# Editing a minibinder against an Actinomadura phosphotransferase domain

The target is an aminoglycoside phosphotransferase domain-containing protein from Actinomadura.

Target sequence: MQRATNAVATTPAPDNRQRVITQDYIHRTIPQYLGDVGIDTTVRRWTLAHGDLHWANLTWPELNILDWEGFGLAPYGFDAAHLYAYTLPVAELAKRVRTTFAGILATPEGRLAELTVAAILLQAADRDPVHARLAPRIREFVRRLRAR

Starting binder: MSKRVSREDWAEARMLINLLPMLRNLLKGKDPDTIRKILEDVFEDLIKYFKEQGFDLEYDLEVDEDSIELDVTVKDKDDPDDRRRFRIRVDRRR

Backbone model:
């Protein structure tokens, strides 16, 4: 069986051009969309943030297909934070995600990942109706993060 | 508003379904029974939410040591021929 432990921490980092987001982007975007969040936004650990996915799309119609080209390096906790933020409309699911991945999300690195994702999603809300519908819940989420 | 779900409602449904592949990365290292339980709980929550939004969601889930296979159908509750099918196959060996 080829079930290795998660080797992301030991895997050579991909080319920076494949990075989902950059440190410079985080430093600019968090203050732009969230204001002064009162923490150092320097990412300490970068990990691969991608699904090892095979898409077999069959009858999916012309609804906007999400682009999975977000494969690459991202802050530790980025996938868990992204999952949590997108599940906010489904309160029971969001709570389940937070509980299930508390080992990632309830950490200083997880908090930075959550702020990073929130900023990205508020930026997307400027140009995308689906993200615009999500934005009020993202803003509430940020208020809770900042009150900690 | 018409009985049919809107284009934006379909886009939101697709966004939520497309988050399921991220769960595979986050569930890495867990045994198949644990993965199945988490995914079944996730789908129970999604079924309730989608019903509130005017959708019927159905799924078929197979989890074993080698793979996760997930087949999801989302249908407009008032027009079941208006439906989207989404299939995910994940090889667990990396």
């Amino acid at each position: 069986m080829q079930r290795a432990t998660n080797a992301v921490a030991t895997t050579p980092a991909p080319d920076n051009r494949q990075r989902v987001i950059t440190q410079d982007y985080i430093h600019r975007t968090i203050p732009q969309y969230l204001g002064d969040v009162g923490i150092d936004t320097t990412v300490r650990r970068w990990t691969l943030a991608h699904g090892d996915l095979h898409w077999a799309n069959l009858t999916w119609p012309e609804l906007n297909i999400l682009d999975w080209e977000g494969f690459g390096l991202a802050p530790y906790g980025f996938d868990a934070a992204h999952l949590y933020a997108y599940t906010l409309p489904v309160a029971e699911l969001a709570k389940r995600v937070r509980t299930t991945f508390a080992g990632i999300l309830a950490t200083p690195e997880g908090r930075l990942a959550e702020l990073t994702v929130a900023a990205i999603l508020l930026q997307a809300a400027d140009r995308d109706p689906v993200h615009a519908r999500l934005a009020p819940r993202i803003r509430e989420f940020v208020r809770r993060l900042r009150a900690r | 508003m018409s009985k049919r779900v809107s284009r934006e409602d379909w886009a939101e449904a697709r966004m939520l379904i497309n988050l399921l592949p991220m769960l595979r990365n986050l569930l890495k290292g867990k045994d198949p029974d644990t993965i199945r339980k988490i995914l079944e709980d996730v789908f129970e929550d999604l079924i309730k939410y989608f019903k509130e939004q005017g959708f019927d969601l159905e799924y078929d889930l197979e989890v074993d040591e080698d793979s996760i296979e997930l087949d999801v159908t989302v249908k407009d509750k008032d027009d079941p021929d208006d439906r989207r099918r989404f299939r995910i196959r994940v090889d667990r060996r990396r």

Every structure and binding effect here is a computed estimate that experiments would still have to confirm.

Trial 1. We begin with R14→F/Y49→M/D64→E/F86→H. Binder R14 and F86 both rest against target W60, binder Y49 lies on target P89 and V90, and D64 has no steady partner. The combination is predicted to be severely damaging. No reliable bound arrangement emerges, so we have no new contacts to read. Disturbing two patches at once may be the cause, but we cannot single out an edit. The starting design remains our best so far, the incumbent.

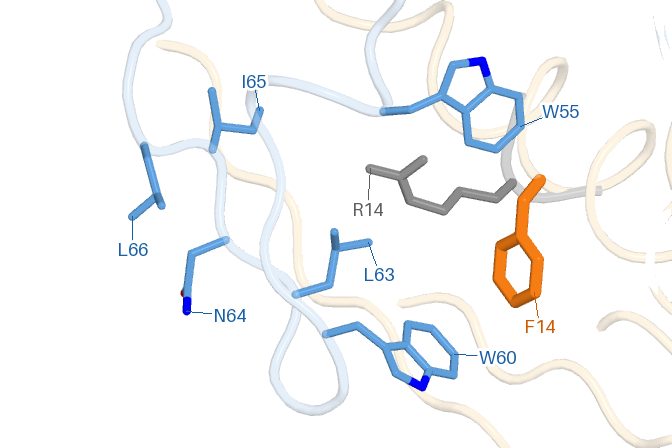
Binder edit R14→F near target W60 and L63, with the old side chain in gray, the new one in orange and target residues in blue. Only one of the repeated predictions is pictured each time, with dashes for its possible hydrogen bonds; the text follows the consensus of the predictions, so the two can differ.

Trial 2. Next comes L23→M, in the binder's first helix, where the leucine touches target L83 and F101. This edit is predicted to be advantageous, and it enters the incumbent. The methionine keeps L83 but no longer packs against F101, so the contacts alone do not explain the gain. Perhaps a flexible, unbranched side chain settles more easily into this hydrophobic patch.

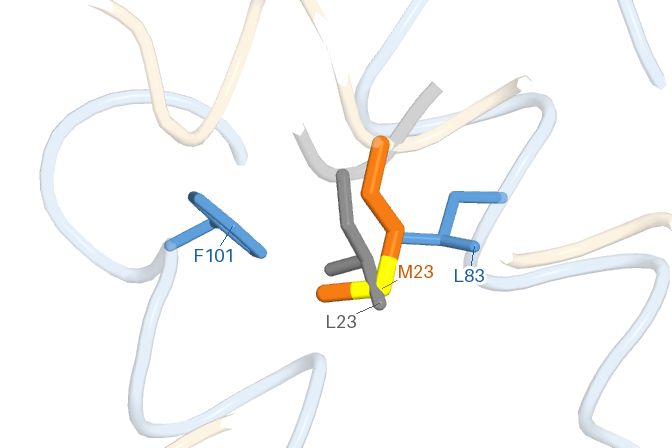
Binder edit L23→M beside target L83 and F101.

Trial 3. Consider D41→H/D45→E/R83→K/R87→Y. Both aspartates, on the binder's second helix, form salt bridges with target R96, and D45 also touches target E92 and L93. On the binder's third strand, R83 has no stable contact and R87 grazes target L63 and N64. The set is predicted to be damaging. H41 still hydrogen-bonds to R96 and E45 keeps E92 and L93, but both salt bridges disappear and the binder shifts. Lost charge pairing is a plausible cause, although the edits are not separated.

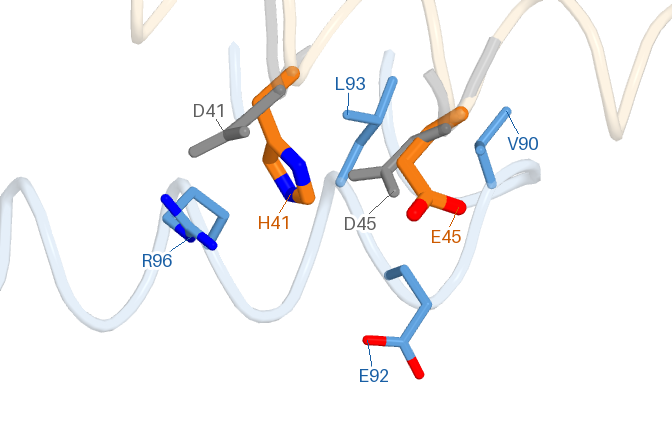
Binder edits D41→H and D45→E near target E92, L93 and R96.

Trial 4. E12→L replaces a first-helix glutamate that forms a salt bridge with target R133. The prediction is that this is damaging. The leucine only brushes target V130 and R133, so we seem to have given up a charge pair for very little hydrophobic contact.

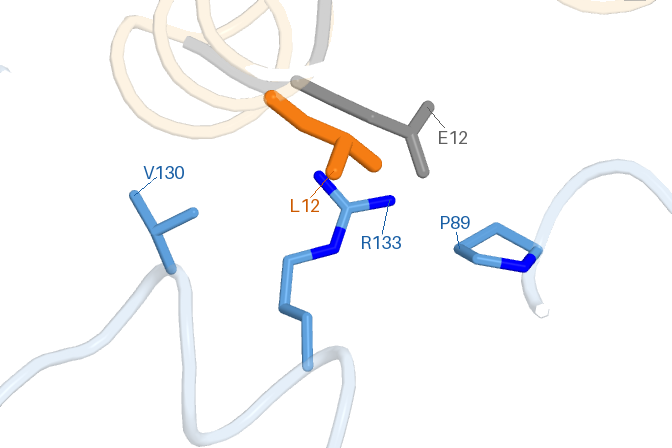
Binder edit E12→L near target V130 and R133.

Trial 5. Now take M22→A/R87→H. Binder M22 lies against target H82 and Y86, while R87 sits at the fringe of target L63 and N64. Together the edits are predicted to be damaging. H87 makes a backbone hydrogen bond with L63, but A22 hardly reaches even target L53. The binder moves, and its D45 lifts off target E92 and L93. Alanine may be too short to fill the space methionine leaves.

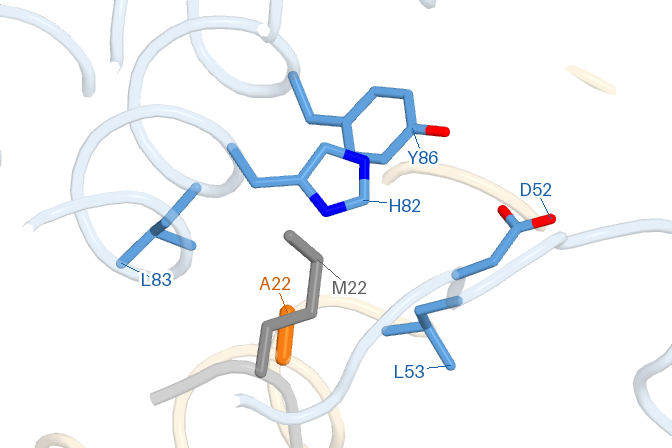
Binder edit M22→A near target L53, H82 and Y86.

Trial 6. R83→W/R87→K changes two arginines on the third strand, the first without a steady partner and the second just reaching target L63 and N64. These edits are predicted to be tolerated, with no clear gain, and the incumbent stays. Neither new side chain holds a contact, and the binder shifts. Apparently little depends on either arginine here.

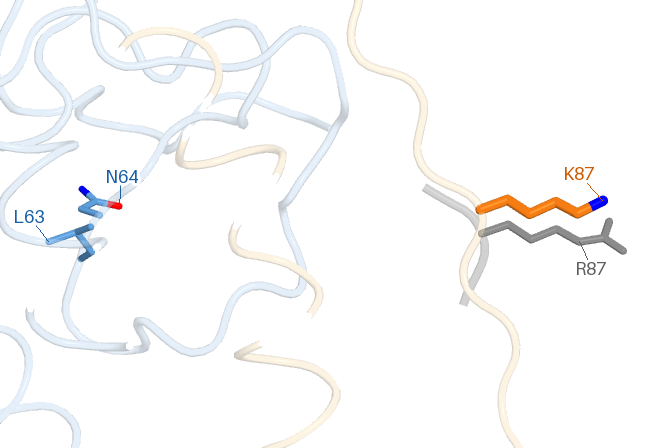
Binder edit R87→K near target L63 and N64.

Trial 7. Here R87→H comes alone, again replacing the arginine that skims target L63 and N64. It is predicted to be tolerated, but is not carried forward. The histidine settles against target I65, while binder M15 and P21 lose target V130 and L53, respectively. Since H87 is roughly neutral by itself, M22→A becomes the likely source of the damage in trial 5.

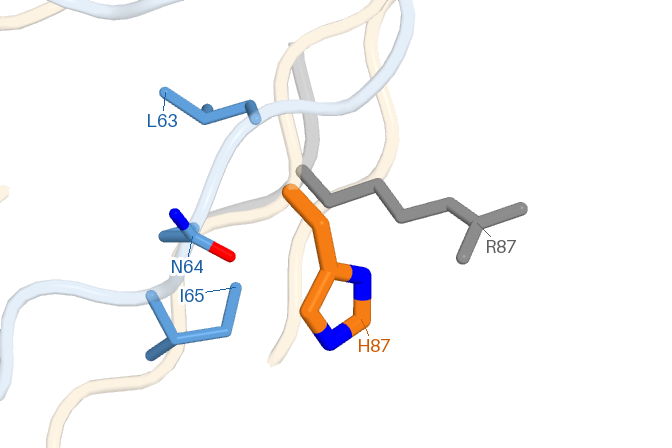
Binder edit R87→H beside target L63, N64 and I65.

Trial 8. A11→M lengthens a first-helix residue that is only just within reach of target V130. The predicted effect is neutral, so the alanine stays. M11 does pack against V130, but the binder shifts and its P21 leaves target L53. One contact may simply be offsetting the other.

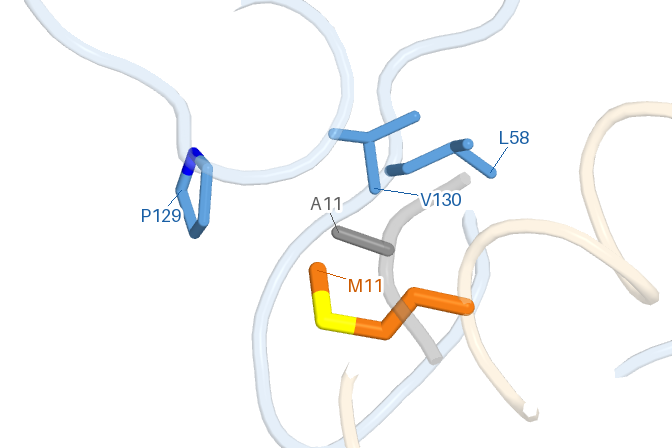
Binder edit A11→M near target P129 and V130.

Trial 9. We turn to L16→Y/M22→H/Y49→W/R83→V. Binder L16 touches target V90, M22 touches target H82 and Y86, Y49 covers target P89 and V90, and R83 has no regular partner. Prediction marks this set as strongly damaging. Y16 spreads over target Y86, P89 and V90, while W49 keeps only V90. H22 trades Y86 for target H50, and V83 finds no partner. Two enlarged rings may be competing for one patch, or the more polar residue at 22 may fit poorly.

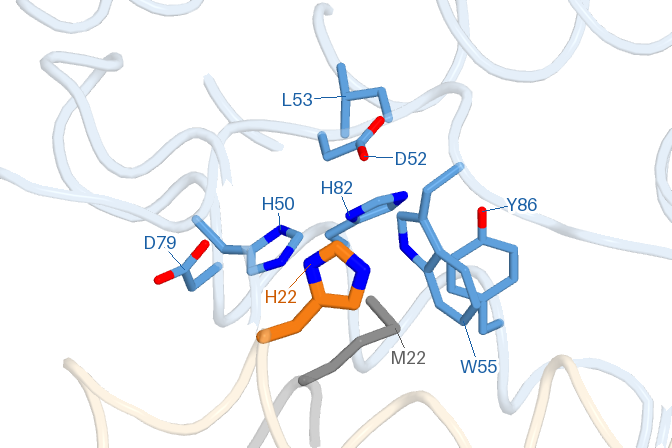
Binder edit M22→H near target H50, H82 and Y86.

Trial 10. V90→A trims the binder's own V90, a third-strand residue with no steady target contact. The edit is predicted to be tolerated, leaving the incumbent in place. The alanine has no partner either, which probably explains the indifference, although the binder shifts and its R24 meets target W68.

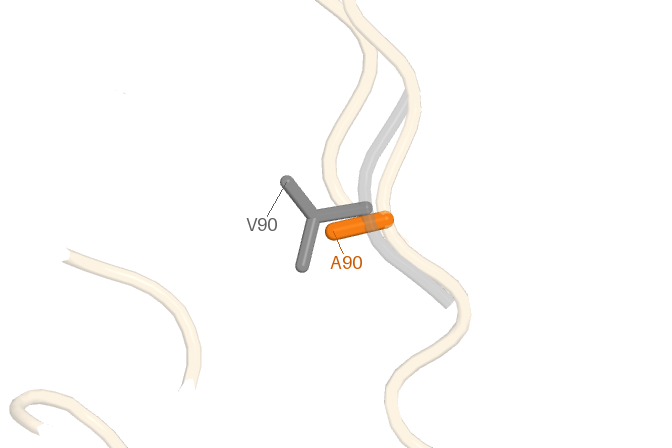
Binder edit V90→A, with the old binder laid onto the new pose and no target residue close enough to draw.

Trial 11. E8→R/D9→M alters two acids early in the first helix. E8 makes a backbone hydrogen bond to target R133, and D9 forms a salt bridge with it. The pair is predicted to be damaging. R8 now brings a positive charge up against R133, and M9 holds no contact. Replacing attraction with repulsion is the likely problem.

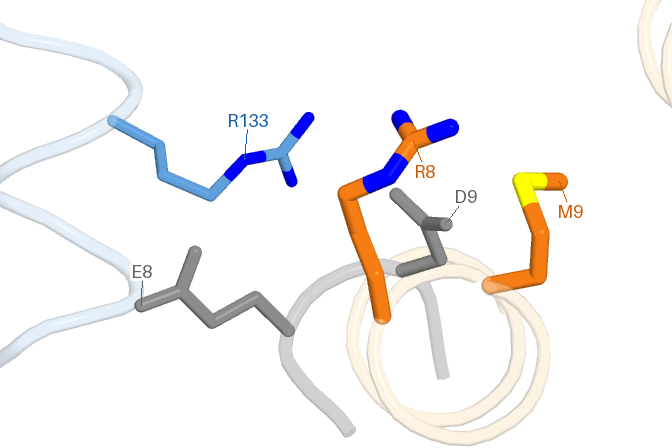
Binder edits E8→R and D9→M near target R133.

Trial 12. In E8→D/N18→G, we shorten that same glutamate beside target R133 and remove a first-helix side chain that lightly touches target L53, W55, L58 and L63. A damaging effect is predicted. D8 actually gains a salt bridge with R133 and touches target V130, while G18 just brushes W55. However, the binder shifts, and its M22, N25 and L26 lose target Y86, D79 and L83, respectively. Those losses further along the helix may outweigh the new charge pair.

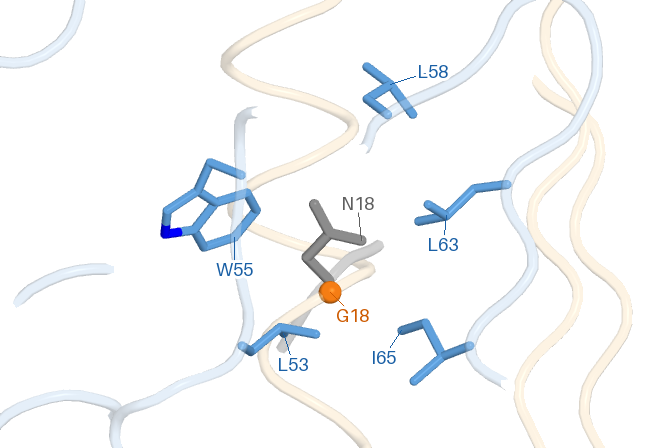
Binder edit N18→G near target L53, W55 and L58.

Trial 13. P21→A/R24→M acts on the first helix, where P21 rests on target L53 and R24 grazes target H50. This pair is predicted to be advantageous, and both edits join the incumbent. Neither new residue has a steady contact. The binder repositions, bringing its L27 onto target F101, while M22 loses target Y86 and N25 its hydrogen bond to target D79. Proline disrupts helical hydrogen bonding, so removing it may let the helix sit better, though we cannot exclude a contribution from M24.

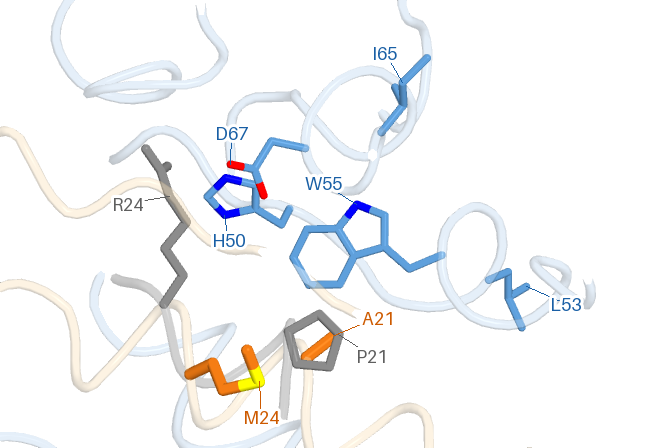
Binder edits P21→A and R24→M near target H50, L53 and W55.

Trial 14. Next is M22→Y/R87→M. Binder M22 now touches target D52, H82 and L83, and R87 lies loosely by target E62, L63 and N64. The result is predicted to be heavily damaging. Y22 hydrogen-bonds to the backbone of target G51 and D52 and packs on target D79 and H82, but loses L83. M87 remains peripheral, and binder Y49 loses target P89. Given the earlier tolerance at 87, I suspect the rigid tyrosine fits poorly despite its hydrogen bonds.

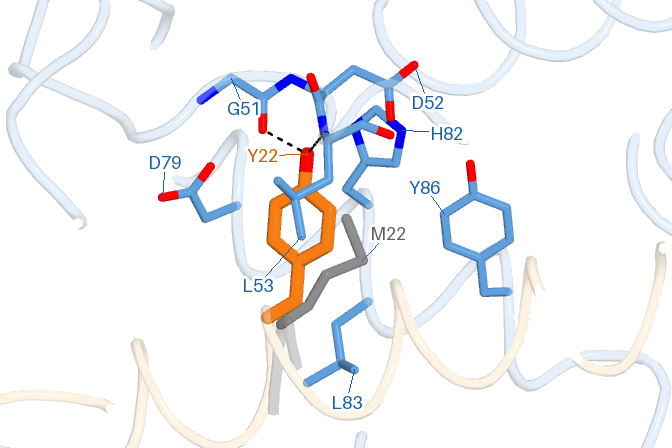
Binder edit M22→Y near target G51, D52, D79 and H82.

Trial 15. E12→P/L26→Q/D41→F/V42→M spans both helices. Binder E12 pairs with target R133, L26 nestles among target D79, A80, L83 and F101, D41 pairs with target R96, and V42 touches target L93. These edits are predicted to be very damaging. The binder shifts, and salt bridges vanish at 12, at 41 and at the unedited D9. Q26 retains only F101, while F41 and M42 still touch R96 and L93. Lost charge pairs, a proline in a helix and a polar amide in a largely hydrophobic pocket could all contribute.

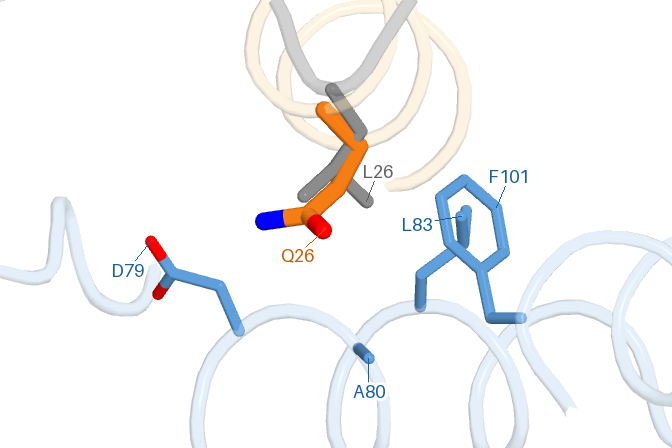
Binder edit L26→Q near target D79, A80, L83 and F101.

Trial 16. Now consider N18→G/L26→M/E69→D/R89→H. Binder N18 brushes target W55, and L26 occupies the pocket of target D79, A80, L83 and F101. E69, on the second strand, has no steady partner, and R89, on the third, grazes target L66. The combination is predicted to be advantageous and becomes the incumbent. M26 keeps its pocket except for L83, G18 skims target L53 and L58, and D69 stays unengaged. H89 and the unedited R87 form backbone hydrogen bonds with target I65 and L63, respectively. Binder M22 gains target L53 and D79 but loses H82, and E12 loses its salt bridge. Better strand pairing may explain the gain, though no single edit can take the credit.

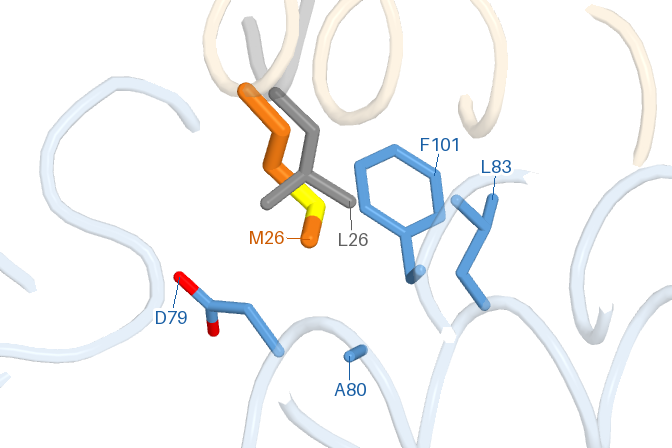
Binder edit L26→M near target D79, A80, L83 and F101.

Trial 17. D64→T changes a residue on the binder's first strand with no steady target contact. It is predicted to be tolerated, without improving on the incumbent. The threonine is equally unengaged, so this position probably matters little to the interface.

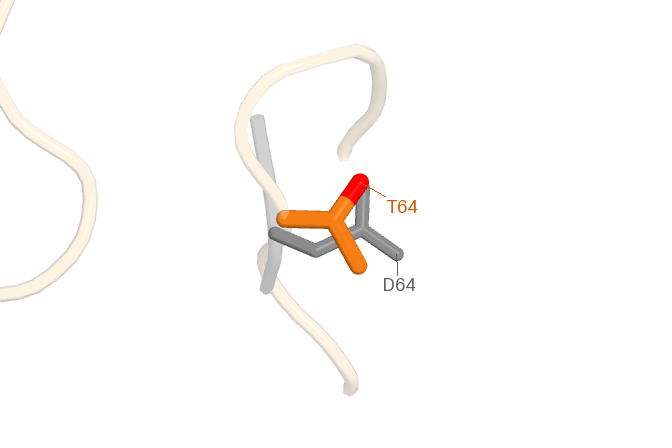
Binder edit D64→T, with no target residue close enough to draw.

The best design overall comes from trial 16 and carries N18→G/P21→A/L23→M/R24→M/L26→M/E69→D/R89→H. It is predicted to be far better than the start, with a confidently modelled interface.

Final binder: MSKRVSREDWAEARMLIGLLAMMMNMLKGKDPDTIRKILEDVFEDLIKYFKEQGFDLEYDLEVDEDSIDLDVTVKDKDDPDDRRRFRIHVDRRR

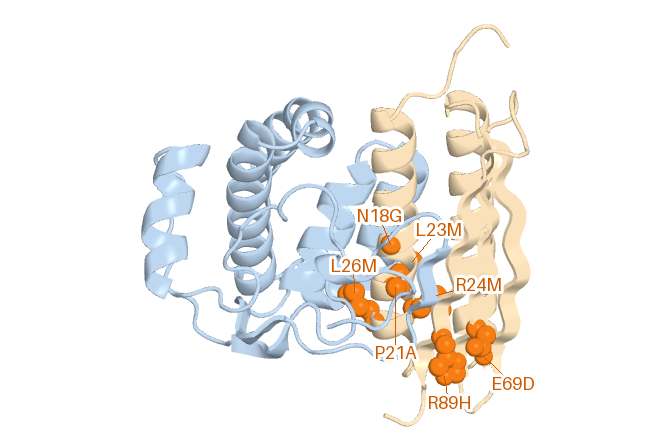
The final complex, with the target in pale blue, the binder in pale orange and side chains that differ from the start as orange spheres.

So what does this target want? The predictions favor a first helix with hydrophobic side chains at binder 15, 16, 19, 22, 23, 26 and 27, covering target W55, A80, L83, Y86, V90 and F101. Flexible methionine suits 22, 23 and 26, and alanine at 21 accompanies a gain over proline. On the second helix, binder V42 and L46 cover target L93, and Y49 covers target P89 and V90.

They also favor acids facing the target's arginines: binder E8, D9 and E12 near R133, and D41 and D45 at R96. E12 is worth keeping even though its salt bridge is absent from the final model. On the third strand, binder R84 and F86 rest on target W60, while the backbone at 85, 87 and 89 pairs with target P61, L63 and I65. Side-chain identity seems less important at binder 64, 83, 87 and 90.

The predictions argue against stripping those acids, placing positive charge beside target R133, or putting alanine or a ring at binder 22. With less certainty, because the edits come in groups, they also disfavor a polar residue at 26, a proline in the first helix and larger rings at 16 and 49 together.